# A nanobody against ribosomal protein uS10

A methionine on a helix of uS10, a protein of the bacterial small ribosomal subunit, lay at the center of the site studied here. Its flexible, nonpolar side chain was met by both CDR2 and CDR3 of the starting nanobody. Nothing was measured: the structures were predictions, and every statement about binding was inferred from them.

Target sequence: MSQKIRIKLKSYDHNLVDRTAEKIVKTVKPTGAVVSGPIPLPTHKKHFTVLKSPHVNKKAREQFELSSFKRLLDIFCATNANKTVDALMKLELPSGVEVEIKV

Starting nanobody: QVQLVESGGGLVQAGDSLRLSCAASGLTFSRSTMGWFRQAPGREREFVASITFTGSPIYGTDSVKGRFAISRDNAKNTMYLQMNSLKPEDTAVYYCAASTELRLWKRAEYWGQGTQVTVSS

Predicted complex (target, then binder):
């Protein structure tokens, strides 16, 4: 009886997302689970155009690029998912990373 | 389609107990996180308790922990909330919720219609 837990991480801070992925791996491996990843997923980029003040050159426009970094982890629990789930539920995750933990 | 049907609510006095039930259909119950939220008039909906597919319970506050006990019966596709030592501040509409996300307070995908619990002094 095997169970797969899929974790998706998303952050605008790539260092934070990678450290969070590492923390999850270090938390779940001692429970006997097999971990696949973290695998980088395609970066989602948003572009914004903002006009500068009318007292500044009107041709001067600022474009901002906001990149969303994503990582995928798969956790495989061969026979006993209880320890792995308990460890994940106790784990404190930073507020700057969006975490999705799905079965 | 997913249906969550709450039952067991009612009017009780402070110190009484109630057991809420949530019958689920249209989802894979054994792989779902189930739980309860409540909403008192004029307040935001608040997380009460959840139970993962492995049976691990999480409670929203220390006041709820120790008085409420969440459980599930996968054979009956039913989740329960045993509420002991009820207080007037527990008065609210209680909603059953379900998700494929382990942390129900982060993302509840399905909701029941709610059952009223009223605790008088």
């Amino acid at each position: 009886m095997s169970q797969k837990i899929r974790i998706k991480l998303k952050s605008y801070d790539h260092n934070l997302v990678d450290r969070t992925a590492e923390k999850i791996v270090k938390t779940v491996k001692p429970t006997g689970a097999v971990v696949s990843g973290p695998i980088p997923l395609p970066t989602h980029k948003k572009h914004f155009t903002v006009l500068k003040s009318p007292h500044v050159n009107k041709k001067a426009r600022e474009q901002f690029e906001l990149s969303s970094f994503k990582r995928l982890l798969d956790i495989f629990c061969a026979t006993n998912a209880n320890k792995t789930v308990d460890a994940l539920m106790k784990l404190e995750l930073p507020s700057g990373v969006e975490v999705e933990i799905k079965v | 389609q997913v249906q969550l049907v709450e039952s067991g609510g009612g009017l009780v006095q402070a110190g009484d107990s109630l057991r809420l039930s949530c019958a689920a259909s249209g989802l894979t119950f054994s792989r779902s996180t189930m739980g309860w939220f409540r909403q008192a008039p004029g307040r935001e909906r608040e997380f009460v308790a959840s139970i993962t597919f492995t049976g691990s319970p999480i409670y929203g506050t220390d006041s709820v922990k120790g008085r409420f006990a969440i459980s599930r019966d996968n054979a009956k596709n039913t989740m329960y909330l045993q509420m002991n030592s009820l207080k007037p501040e527990d008065t609210a509409v209680y909603y059953c919720a379900a998700s494929t996300e382990l942390r129900l307070w982060k993302r509840a995908e399905y909701w029941g219609q709610g059952t009223q619990v009223t605790v008088s002094s």

Residues are numbered sequentially along each chain, without an antibody numbering scheme. The methionine was the target's M89. The binder's CDR2 covered the helical surface from target A81 to M89, while CDR3 ran beside the target's last strand and terminus, V99 to V103, making backbone hydrogen bonds. Each mutant carried one substitution and was compared with the baseline, the best design up to that point.

## 1. R103M

R103M, in CDR3, greatly reduced predicted binding. The binder's arginine had rested against target M89, V99 and I101 and donated a hydrogen bond to the V99 backbone. The mutant could not be placed on the target with confidence. Methionine offers a long nonpolar chain but no side-chain donor, so the loss of that hydrogen bond was a plausible cause.

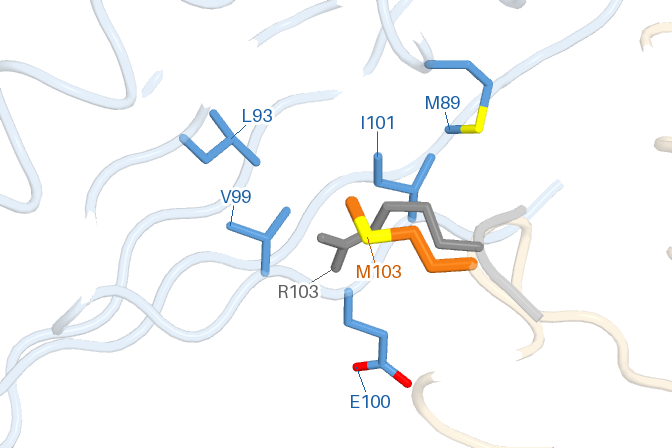
R103M near target M89, L93, V99, E100 and I101, with the old side chain in gray, the new one in orange and target residues in blue. Here and below, any dashes link polar atoms that lie close in one sampled model; the text counts only contacts that most of the models share.

## 2. F53L

The calculation strongly disfavored F53L, in CDR2. The binder's phenylalanine had touched target Q3, A81, V85 and V103, bridging the helix and both ends of the chain. No reliable bound arrangement emerged with leucine, which is hydrophobic but probably too small to span this patch.

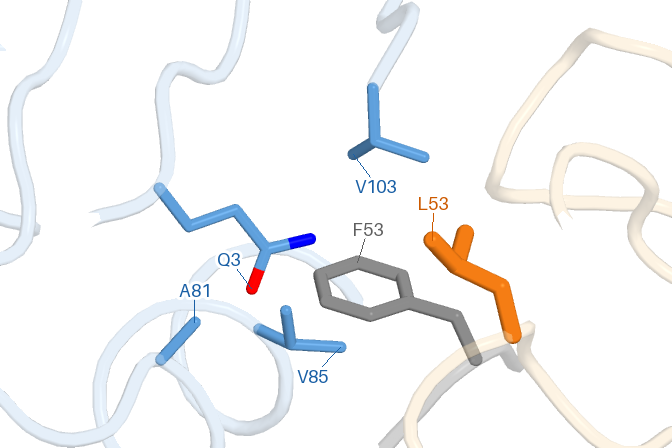
F53L with target Q3, A81, V85 and V103.

## 3. T54Y

Predicted binding fell sharply with T54Y. This CDR2 threonine had sat against the target helix at A81, N82 and V85, and the tyrosine mutant had no dependable placement. A compact side chain so close to a helix may have left no room for a ring.

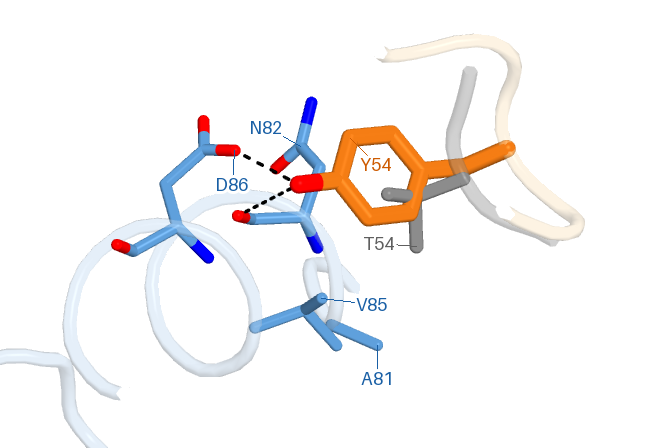
T54Y with target A81, N82, V85 and D86.

## 4. F53M

F53M was heavily disfavored by the calculation. The contacts of the original ring with target Q3, A81, V85 and V103 gave way to an uncertain model. Methionine has more reach than leucine, yet neither could stand in for phenylalanine, which suggested that a broad, rigid face mattered beyond hydrophobicity alone.

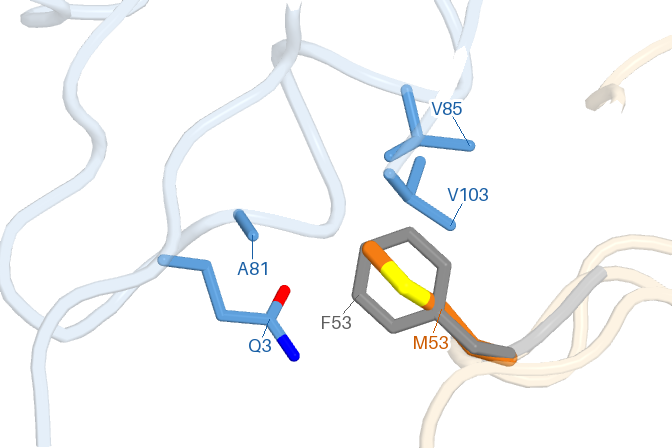
F53M with target Q3, A81, V85 and V103.

## 5. R31Y

With R31Y, in CDR1, predicted binding was greatly reduced. The binder's arginine had only grazed target V103, yet the mutant yielded no trustworthy complex. So slight a contact did not explain the result. V103 ends the target chain, and a positive charge near its terminal carboxylate may have been useful, but this remained conjecture.

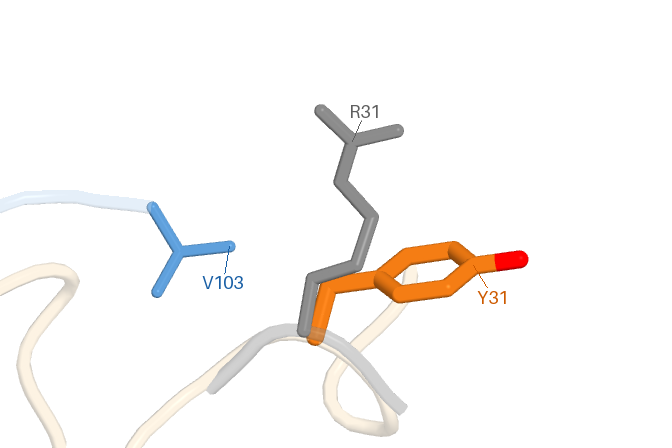
R31Y, with the variant laid onto the earlier design's pose, beside target V103.

## 6. R103T

R103T caused a large drop in predicted binding, and the mutant's position on the target was unresolved. Threonine is polar, but presumably too short to reach the target's V99 backbone or to cover M89 and I101 as arginine had. Together with R103M, this suggested that the position needed both length and a hydrogen-bonding tip.

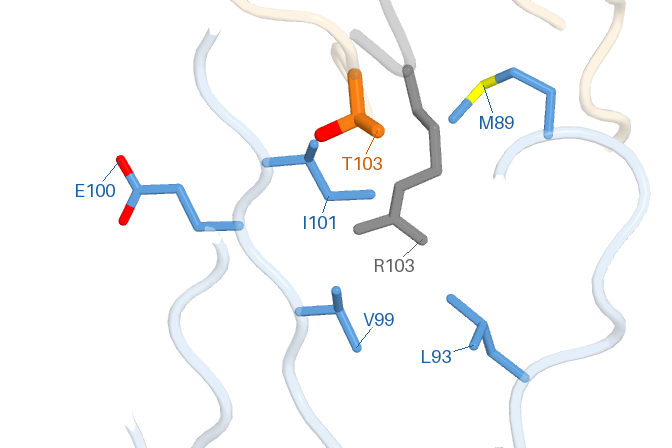
R103T with target M89, L93, V99, E100 and I101.

## 7. E101Y

E101Y, in CDR3, improved predicted binding and became the baseline. The binder's glutamate had contacted target E100 and I101 and formed a hydrogen bond to the I101 backbone. Tyrosine instead lay against target E100 and K102. A ring can cover the aliphatic stems of such charged residues, and the substitution also removed a negative charge from beside target E100.

Other contacts shifted too. Binder L102 gained contact with target V85 and M89, while binder R103 left M89 and binder E109 lost its salt bridge to target K102. The benefit may therefore have come partly from a reseating of the loop.

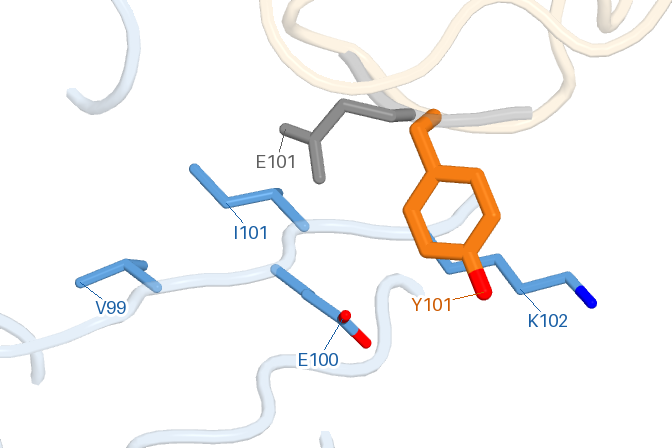
E101Y with target V99, E100, I101 and K102.

## 8. S56N

S56N, in CDR2, left predicted binding essentially unchanged. In the baseline model, the binder's serine made only a marginal contact with target D86. Asparagine hydrogen-bonded to D86 and reached M89, but these additions brought no clear advantage, perhaps because an exposed hydrogen bond largely replaces one made with water. Serine was retained.

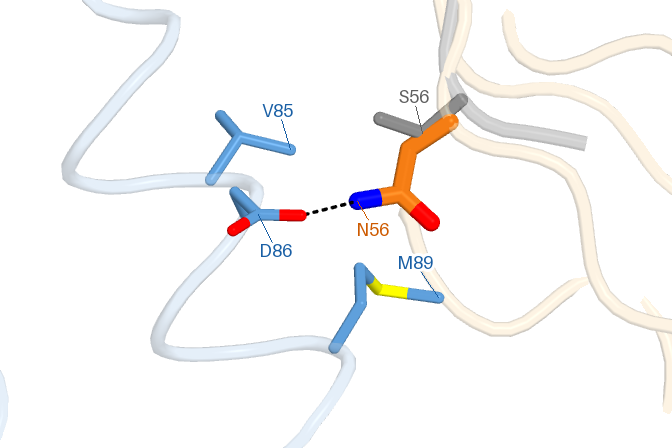
S56N with target V85, D86 and M89.

## 9. Y101V

The calculation strongly disfavored Y101V. The binder's tyrosine had covered target E100 and K102, whereas valine gave no credible docking. Valine suits an extended backbone, but it is shorter than either tyrosine or the original glutamate and probably could not reach across the target's side chains.

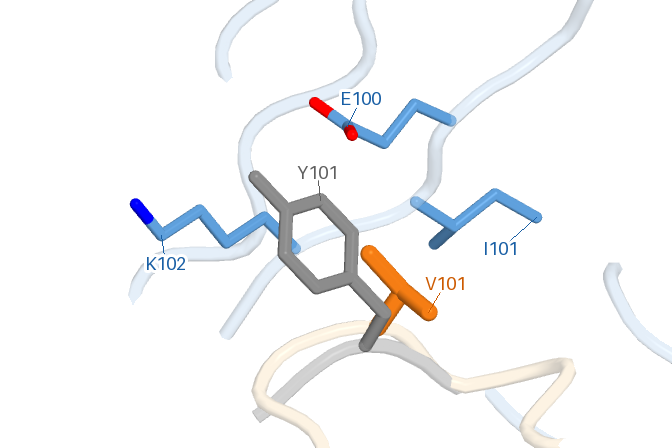
Y101V with target E100, I101 and K102.

## 10. T100Y

Predicted binding improved with T100Y, in CDR3, and the substitution was carried forward alongside E101Y. Both threonine and tyrosine touched target K102 and made a main-chain hydrogen bond with target V103. The new interaction lay elsewhere, where binder R31 formed a hydrogen bond to the V103 backbone. Any benefit may thus have been indirect, since the contacts at the substituted position did not account for it.

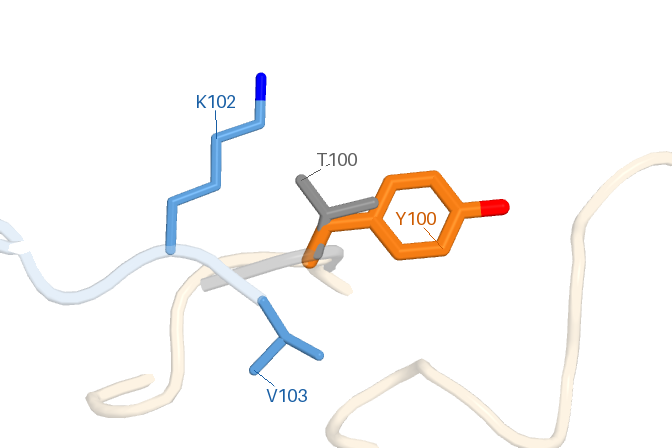
T100Y with target K102 and V103.

## 11. S56Y

S56Y was favored by the calculation and joined the baseline. The binder's serine, which in the preceding baseline hydrogen-bonded to target D86, was replaced by a ring lying against D86, M89 and K90. The hydrogen bond was given up for wider coverage of the helix. Since asparagine had made little difference here, the gain probably came from covering the methionine and the stem of the lysine with a broad surface.

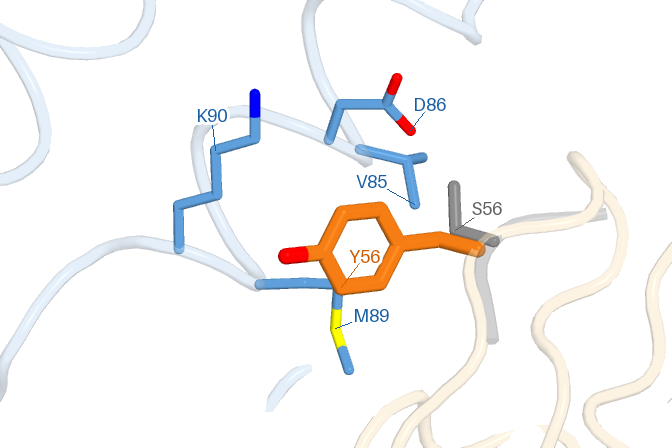
S56Y with target V85, D86, M89 and K90.

## 12. L102S

L102S, in CDR3, reduced predicted binding by a wide margin. The binder's leucine had nestled among target V85, M89, I101 and V103, while its backbone hydrogen-bonded to that of I101. With serine, the complex could not be modelled reliably. A small polar group would be expected to leave this hydrophobic hollow between helix and strand unfilled.

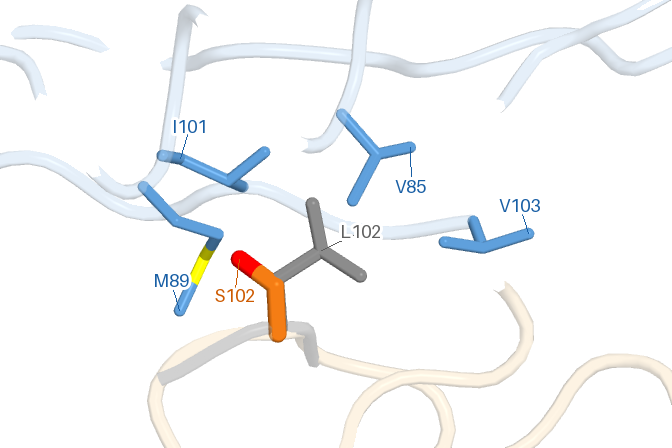
L102S, with the variant laid onto the earlier design's pose, among target V85, M89, I101 and V103.

## 13. L102R

L102R was strongly disfavored, and no convincing bound structure was obtained. Arginine supplied the bulk that serine lacked, but would have brought a charge among target V85, M89, I101 and V103, none of which has a side chain able to compensate it. The two mutants together pointed to a need for nonpolar volume.

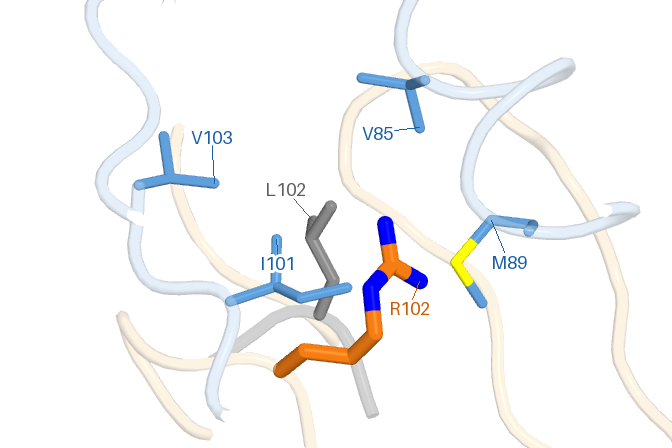
L102R, with the variant laid onto the earlier design's pose, among target V85, M89, I101 and V103.

## 14. Y101G

Predicted binding dropped steeply with Y101G, and the nanobody's placement became uncertain. Glycine removed the side chain that had lain over target E100 and K102, and may also have loosened the loop. As with valine, the result was consistent with a need for reach at this position.

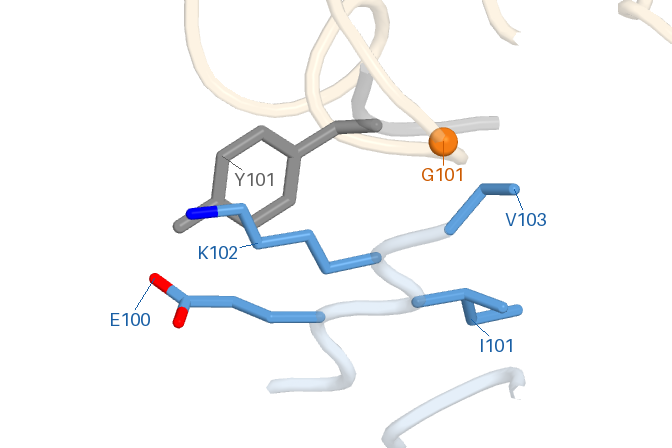
Y101G, with the variant laid onto the earlier design's pose, beside target E100, I101, K102 and V103.

## 15. Y100S

Y100S made no appreciable difference to predicted binding, and tyrosine was kept. In this comparison, both residues engaged the target only through the main-chain hydrogen bond with V103, which requires no particular side chain. The ring therefore appeared dispensable, and the contacts did not reveal why serine matched tyrosine when threonine had earlier fallen short of it.

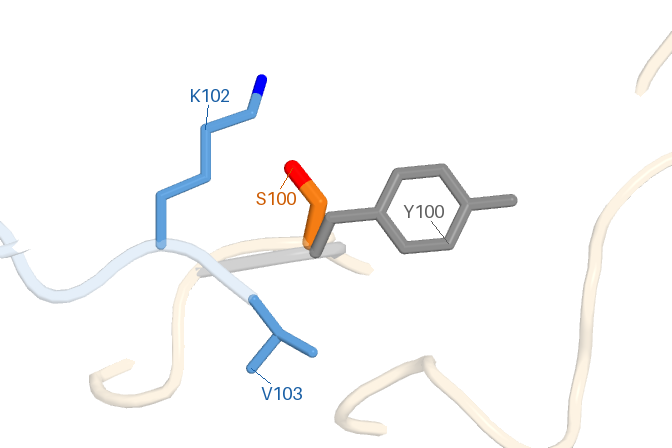
Y100S with target K102 and V103.

## 16. Y56K

Y56K reduced predicted binding and was not adopted. The binder's tyrosine had covered target D86, M89 and K90, whereas lysine touched only D86 and formed no salt bridge with it. Binder T52 also lost contact with target M89, binder L102 with target V103, and binder R103 with target I101, although R103 regained M89. A thin, charged side chain was probably a poor cover for this surface, particularly beside the positive target K90.

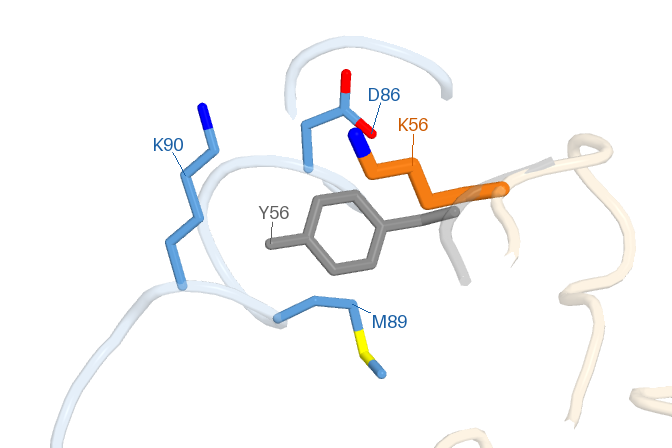
Y56K with target D86, M89 and K90.

## The final design

The best design was S56Y+T100Y+E101Y. Its predicted binding was greatly improved over that of the starting nanobody, and its interface was modelled with confidence.

Final sequence: QVQLVESGGGLVQAGDSLRLSCAASGLTFSRSTMGWFRQAPGREREFVASITFTGYPIYGTDSVKGRFAISRDNAKNTMYLQMNSLKPEDTAVYYCAASYYLRLWKRAEYWGQGTQVTVSS

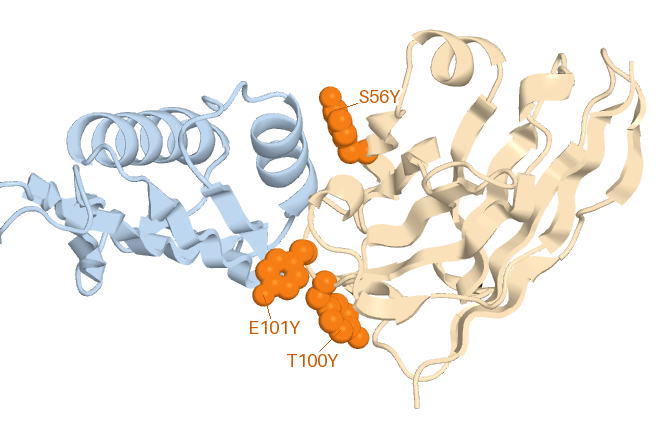
The whole final complex, with the target in pale blue, the binder in pale orange and the side chains that differ from the start as orange spheres.

## What the predictions favored at this site

The predictions favored hydrophobic coverage of the target's V85, M89, I101 and V103, combined with backbone hydrogen bonds along its last strand and terminus. Binder L102 supplied nonpolar bulk at the center, and F53 a broad ring beside it. Binder R103 provided a long side chain with a donor for the target's V99 backbone. Compact T54 was preferred to tyrosine against the helix, and R31 to tyrosine near the target's terminus. Binder T52, I58 and W105 also contacted M89, and R107 paired with target E100, but these positions were not varied.

Tyrosine was favored at binder positions 56 and 101, where it lay across surfaces that included charged side chains. Position 100 contributed mainly its backbone and accepted tyrosine or serine about equally. The calculation argued against polar or charged groups at binder position 102, aliphatic replacements at 53, short residues at 101, lysine at 56, and replacements at 103 that gave up arginine's reach or its hydrogen-bonding tip.